Variants of a minibinder against a Vibrionaceae DinB-like protein

The target is a DinB-like domain-containing protein from Vibrionaceae, and the sequence here may be just one domain of it. The site is a largely helical surface with a hydrophobic centre, bordered by charged side chains and loops.

Target sequence: MSLQTSSINIAKPHGIAHPMLKGNLEGIEQAITLLERLNDEQYIYVASPYVQSSIGSHLRHIIDMYFSLMGHTKHQDLVNYDQRRRGAQVETCRETGLQELQLIKTWLLCLSKDELQATLTIQSETSIYQQHVCEITSSLQRELLFVSSHTTHHFAVMRVTAVVCNIETDGIFSYAPATASYLRSLG

Starting binder, 67 residues: SERDPNGDTPSERIRNAAYDIFLRWVESKLPKASEEAKASVRWIAKNASPRIRRRARDVLRQIAEAQ

The two are predicted to dock like this:
């Protein structure tokens, strides 16, 4: 098996994403694996009172963050992670979730270094007691690191539902990379 | 739920913008689009809103012409 192919017009089946995207790709693959182990009823199930949202709802949040970054290509467009797709099909349709995760995976695998360095403006509310909005300059690569880390938060909550439904997850699901490395060293 | 000039609700707007940008991004990579990218465009062509499906079909035509 060779990773070397012609440089002209042939897409490589084993494309190599920028190394800093490894956490993003690992998170996307974990989500895909989980969804493949669910049925459609488990996807929308709310394991009350332990959690208040389904796996589908948490996945929608993860996907929305990626779509916000992917959709920011116009001059002066703002990225606002607080935008919500209330009632979106992805929240209740597992197949849509799988396909949108695959779209994100394809995008991540093919991002160039120049695209990763693109400047973004992040709009965020900064107070829980009153409306206060702030705009912060960032980059796509920096925001992808934030999204990867935030995805771990959603996975931790989704794990509760997976346990209630007796869905097998690997032992490192929702762990930060450093924690996973430490656990591997023990065994 | 308010609709914008394209007829999109707020929830549709985010999804449609992302699909549109993905399609433009695939166009910018032609003729070197991966098989995974082509599969994603085909899925969009079947499953997205009518406006976005038309855009995806145009990209598929361009992919075929680049072959």
């Amino acid at each position: 098996m060779s990773l070397q192919t012609s440089s002209i017009n042939i897409a490589k089946p084993h494309g190599i994403a920028h190394p800093m995207l490894k956490g993003n790709l690992e998170g996307i693959e974990q989500a895909i694996t989980l969804l493949e182990r669910l049925n459609d009823e488990q996807y929308i199930y709310v394991a009350s009172p332990y959690v208040q949202s389904s796996i589908g709802s948490h996945l929608r949040h993860i996907i929305d963050m990626y779509f916000s970054l992917m959709g920011h290509t116009k001059h002066q467009d703002l990225v606002n992670y607080d935008q919500r797709r209330r009632g979106a099909q992805v929240e209740t349709c597992r197949e849509t979730g799988l396909q949108e995760l695959q779209l994100i995976k394809t995008w991540l695998l093919c991002l160039s270094k120049d695209e990763l360095q693109a400047t973004l403006t992040i709009q965020s509310e900064t107070s829980i007691y009153q409306q206060h909005v702030c705009e912060i300059t960032s980059s796509l690569q920096r925001e992808l690191l934030f999204v990867s880390s935030h995805t771990t938060h959603h996975f931790a909550v989704m794990r509760v539902t997976a346990v209630v439904c007796n869905i097998e997850t690997d032992g490192i699901f929702s762990y930060a990379p450093a924690t996973a490395s430490y656990l591997r060293s023990l065994g | 739920s308010e609709r914008d000039p394209n007829g999109d609700t707020p929830s549709e707007r985010i999804r449609n913008a992302a699909y549109d940008i993905f399609l433009r991004w695939v166009e910018s990579k032609l003729p070197k689009a991966s098989e995974e990218a082509k599969a994603s465009v085909r899925w969009i062509a079947k499953n997205a809103s009518p406006r976005i499906r038309r855009r995806a079909r145009d990209v598929l035509r361009q992919i075929a012409e680049a072959q």

At the start, the binder's first helix lays A18, Y19, I21, F22 and W25 across the target's F67, M70, L103 and W107, while its second helix contributes W43 and I44. All structures here are computed rather than measured, as is every verdict on whether a change helps binding, harms it or leaves it alone.

1. With S11R, in the first helix, predicted binding is much stronger. The serine lay against the target's R85, whereas the arginine has no steady partner. The binder settles differently: its I14 reaches target A88, its A18 meets target E100, and its Y19 moves a hydrogen bond from target E100 to Q99. The benefit may come from this reseating, and R11 is carried forward.

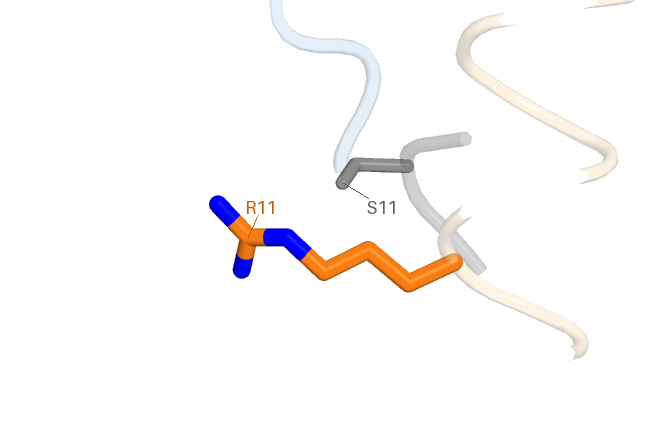
S11R, with the old binder laid onto the new pose, the old side chain gray and the new one orange; target residues, blue in close-ups, are too distant to be drawn here. These views use one predicted model apiece and draw its polar contacts as dashes; the description keeps to bonds found in a majority of the models.

2. R11E, at the same position, gives a much poorer predicted binder. The glutamate restores contact with the target's R85, which looks favorable on charge alone, so the contacts do not explain the loss. Arginine stays.

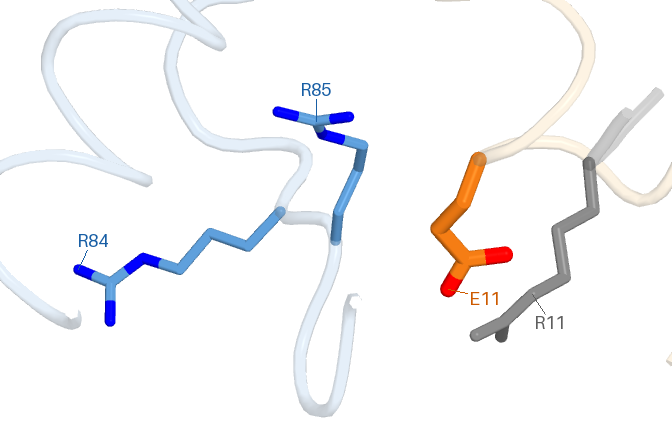
R11E beside target R84 and R85, with the old binder laid onto the new pose.

3. A18K, in the first helix, leaves predicted binding about the same. The lysine keeps alanine's contacts with the target's F67 and E100, reaches its I63, and forms salt bridges with its D64 and E100. The cost of desolvating and ordering a long charged side chain may cancel those gains. Alanine is retained.

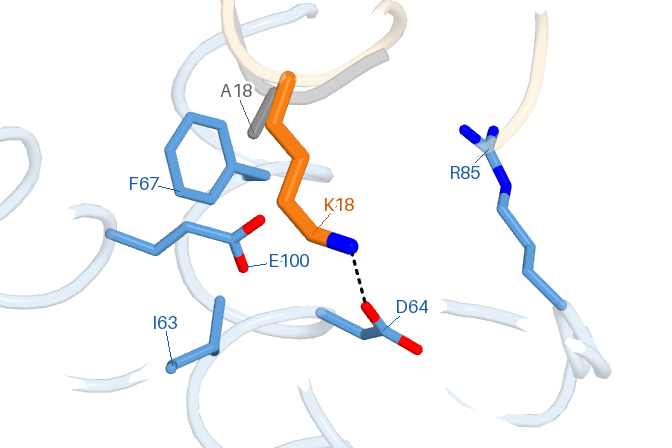
A18K among target I63, D64, F67, R85 and E100.

4. The modelled interaction gets much weaker with A18E. The glutamate still touches target F67 but brings its charge close to target D64 and E100, and binder Y19 loses its hydrogen bond to target Q99. Since the longer lysine is tolerated, repulsion is a likelier cause than size. The change is dropped.

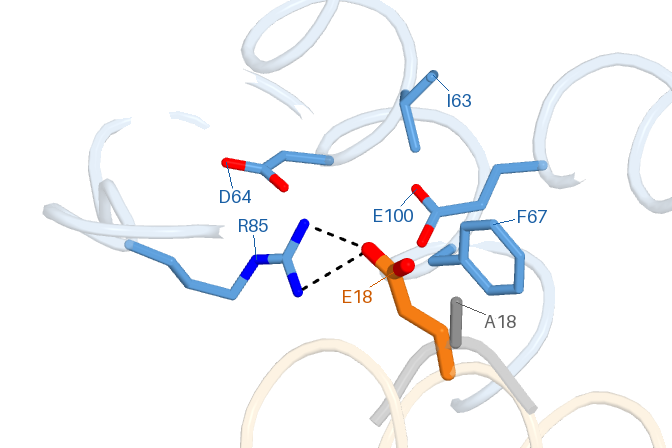
A18E among target I63, D64, F67, R85 and E100.

5. I44Y, in the second helix, is expected to reduce affinity sharply. Isoleucine only grazes the target's L103, and tyrosine makes fuller contact, but the binder's neighbouring W43 comes away from target Q99. The larger ring may disturb how this helix sits, and isoleucine is kept.

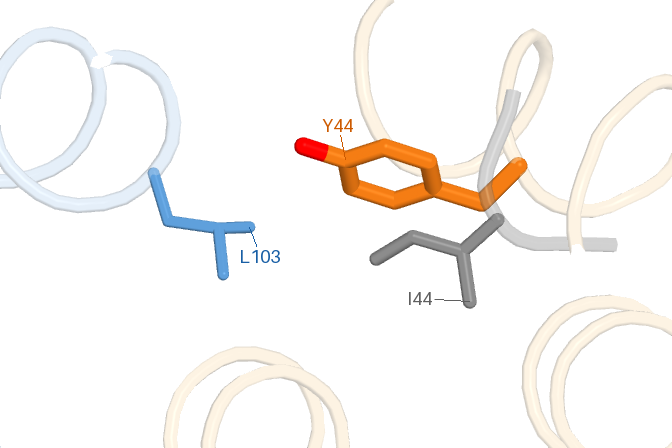
I44Y next to target L103.

6. Also in the second helix, E36Y makes predicted binding much weaker. Glutamate merely brushes the target here, while tyrosine presses against target H14, G15 and C110 and hydrogen-bonds to the H14 backbone. The binder moves, separating its A18 from target E100 and its I21 from target F67. Making room for the ring appears to cost more than it earns, so glutamate remains.

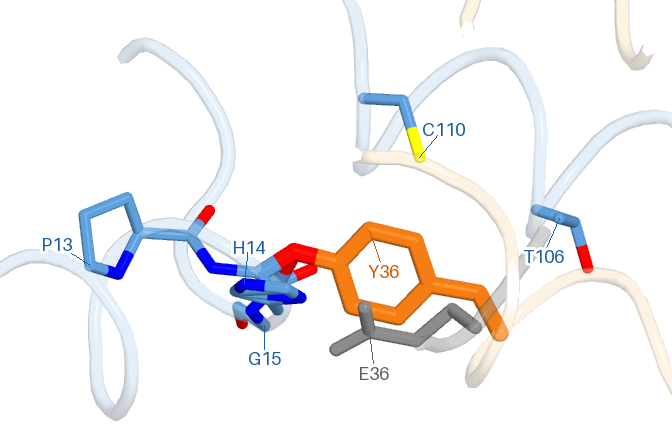
E36Y with target P13, H14, G15, T106 and C110.

7. The F22V variant is expected to be a much weaker binder. From the first helix, phenylalanine spans the target's M70, L103 and T106 at the centre of the site. Valine reaches only L103, and the binder adopts a different pose, which suggests that the ring anchors the whole arrangement. F22 stays.

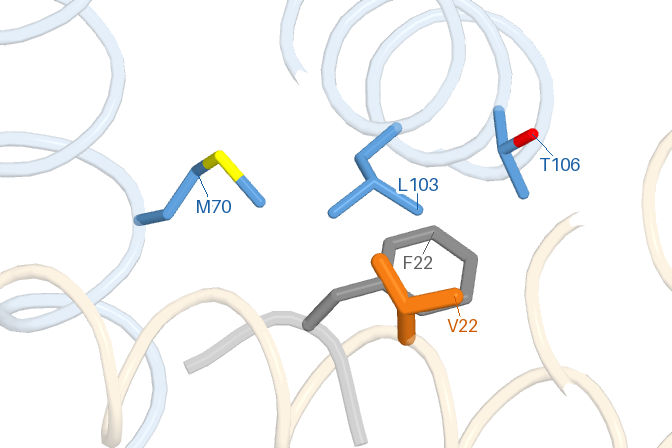
F22V with target M70, L103 and T106.

8. R24D, in the first helix, is expected to enhance affinity. Arginine skimmed the target's G71 and T73, whereas aspartate lies against its K74. An acid plausibly suits that lysine better than another positive charge, although no salt bridge is seen. Binder E36 also gains a hydrogen bond to the target's G15 backbone, and binder I44 closes on target L103. This variant, carrying R11 and D24, becomes the best design so far.

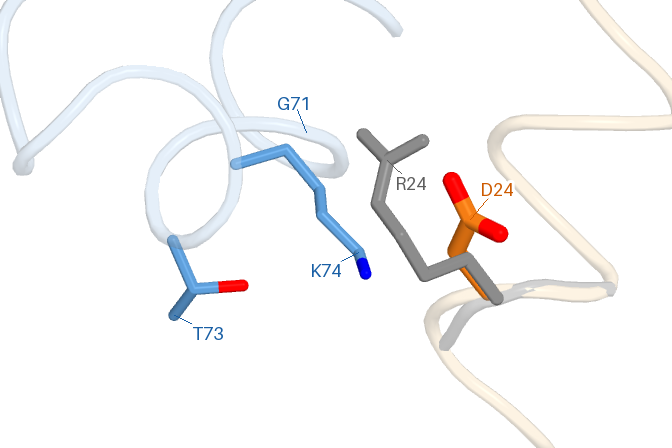
R24D with target G71, T73 and K74.

9. The modelled interaction is essentially unchanged by E36S. Serine gives up the hydrogen bond to the target's G15 backbone and touches its P13 instead, while contacts elsewhere are both gained and lost. That bond seems dispensable, but the change is not carried forward.

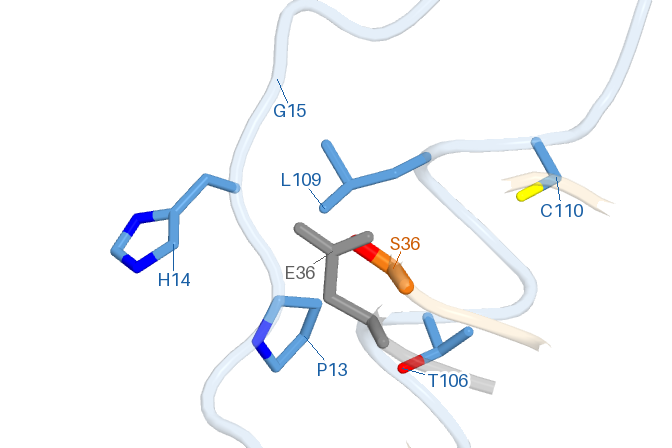
E36S with target P13, H14, G15, T106, L109 and C110.

10. R15L, in the first helix, yields a poorer predicted binder. Arginine rests against the target's Q89, which leucine hardly reaches, and binder I44 loses its contact with target L103. A long polar side chain probably suits this polar edge better than a shorter hydrophobic one. R15 is kept.

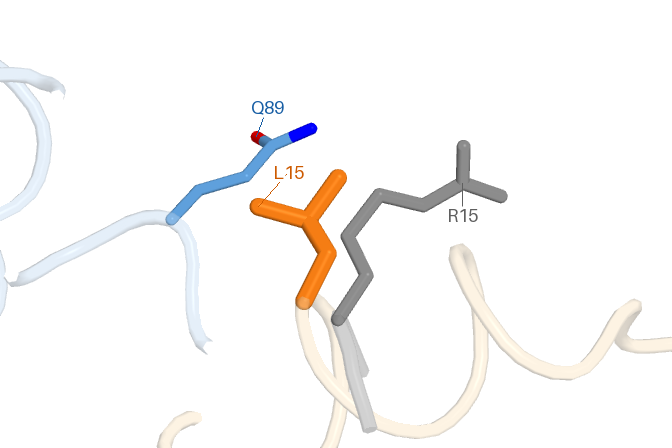
R15L next to target Q89.

11. Predicted binding is much weaker with F22M. Methionine touches the same target residues as phenylalanine, M70, L103 and T106, yet the binder slips, parting its I14 from target A88, its R15 from target Q89 and its A18 from target E100. Taken with valine, this suggests that the site needs the broad, rigid ring as well as hydrophobicity. Phenylalanine again stays.

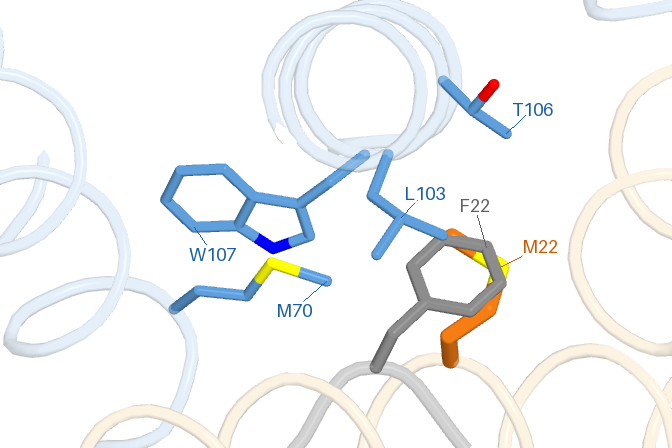
F22M with target M70, L103, T106 and W107.

12. E36W is expected to reduce affinity greatly. Tryptophan trades the hydrogen bond to the target's G15 backbone for contacts with its P13 and L109. Serine loses that bond without penalty, so the likelier problem, as with tyrosine, is aromatic bulk beside the target's loop. The variant is set aside.

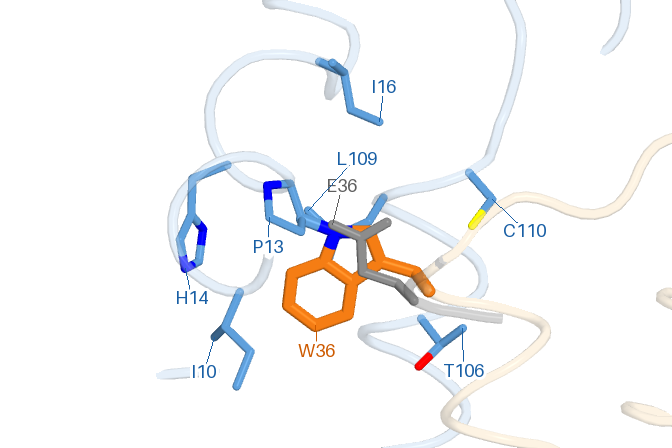
E36W with nearby target residues, including P13, H14, L109 and C110.

13. With A18P, the modelled interaction gets stronger. Proline touches the target's F67 and E100 just as alanine did, while binder I14 gains target R85 and binder R15 leaves target Q89. Proline often disrupts helices, but here its compact ring may fit the space or subtly adjust the backbone; the contacts alone do not settle it. P18 joins R11 and D24 in the best design so far.

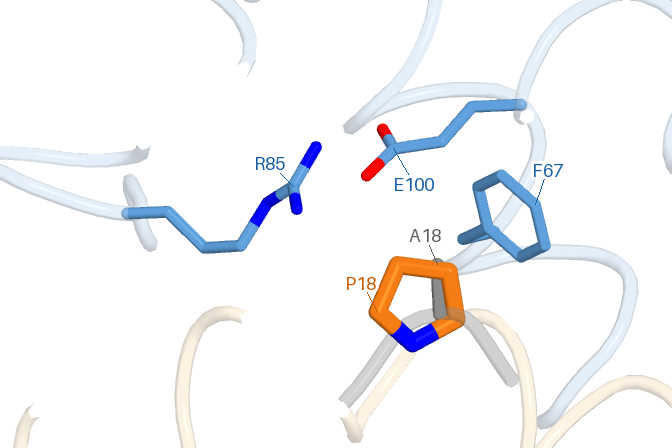
A18P with target F67, R85 and E100.

14. I21F, a turn further along the first helix, makes a poorer predicted binder. Phenylalanine keeps isoleucine's contacts with the target's F67 and M70 and extends to its G71 and H75. The binder is displaced, however: its P18 leaves target E100 and its Y19 loses the hydrogen bond to target Q99. The ring may be too large for the original seating, and isoleucine remains.

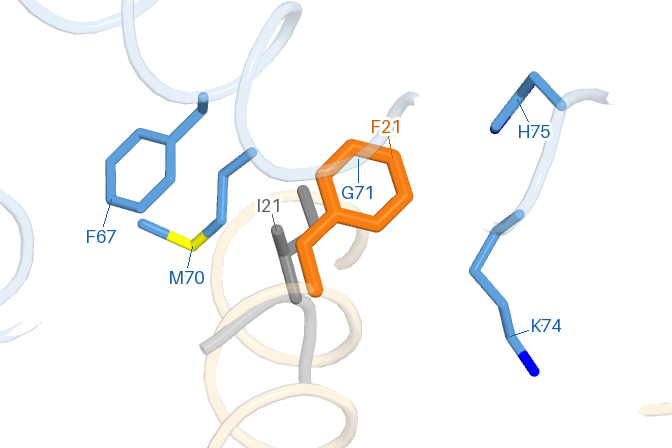
I21F with target F67, M70, G71, K74 and H75.

15. Predicted binding is weaker after I14P, in the first helix. Isoleucine lies against the target's loop residues R85 and A88, whereas proline only brushes R85 and the binder moves. Lost reach, helix strain or both could be responsible, so the benefit of proline at position 18 does not transfer. I14 is retained.

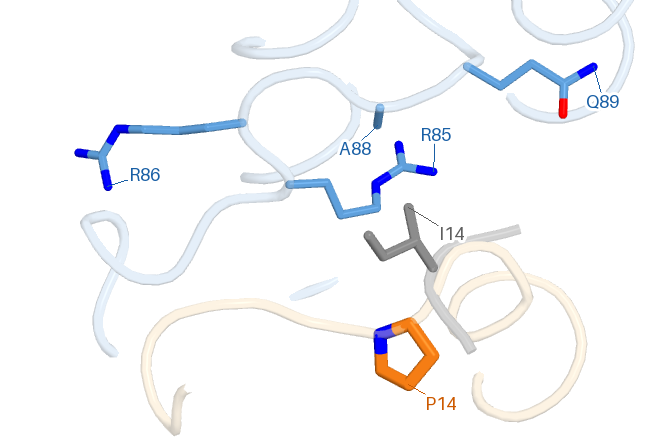
I14P with target R85, R86, A88 and Q89.

16. E36Q is expected to leave affinity about where it is. Glutamate touches target H14 and hydrogen-bonds to the G15 backbone, while glutamine contacts target P13 instead. As with serine, neither the charge nor that bond appears essential. The design keeps E36.

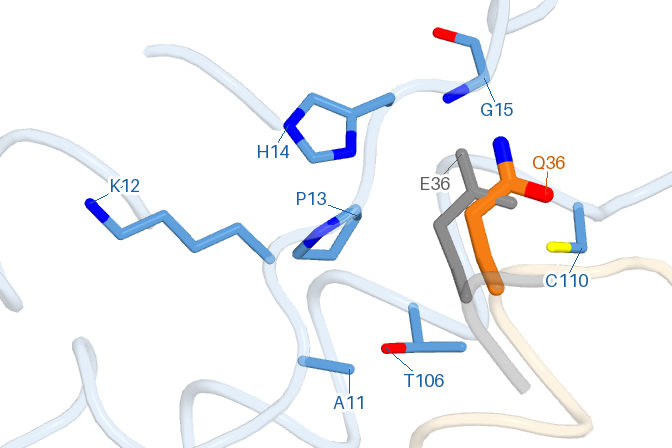
E36Q with nearby target residues, including P13, H14 and G15.

The best design overall is variant 13, which combines S11R, A18P and R24D. Its predicted binding is much stronger than that of the start, and its interface is modelled with confidence.

Final sequence: SERDPNGDTPRERIRNAPYDIFLDWVESKLPKASEEAKASVRWIAKNASPRIRRRARDVLRQIAEAQ

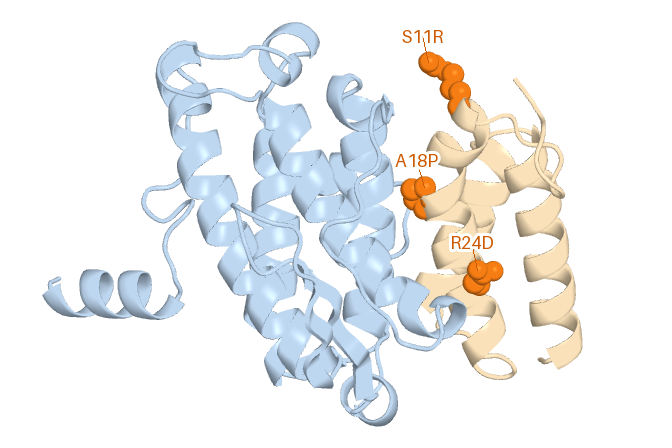
The final complex, with the target pale blue, the binder pale orange and the side chains that differ from the start as orange spheres.

The predictions favor a hydrophobic core on the binder's first helix: phenylalanine at 22 over the target's M70, L103 and T106, with isoleucine at 21 and proline at 18 against its F67. Binder Y19 and W25 flank this core and hydrogen-bond to target Q99 and E115, respectively, and binder K29 forms a salt bridge with that same E115, although these three positions were not varied.

Around the core, the preferred binder residues are isoleucine at 14 against the target's R85 and A88, aspartate at 24 beside its K74, and arginine at both 11 and 15, with R11 touching target Q89 in the final model. In the second helix, position 36 accepts glutamate, glutamine or serine. The predictions argue against an acid at 11 or 18, leucine at 15, proline at 14, loss of the ring at 22, and aromatic bulk at 21, 36 or 44, where added local contact often comes with contacts lost elsewhere.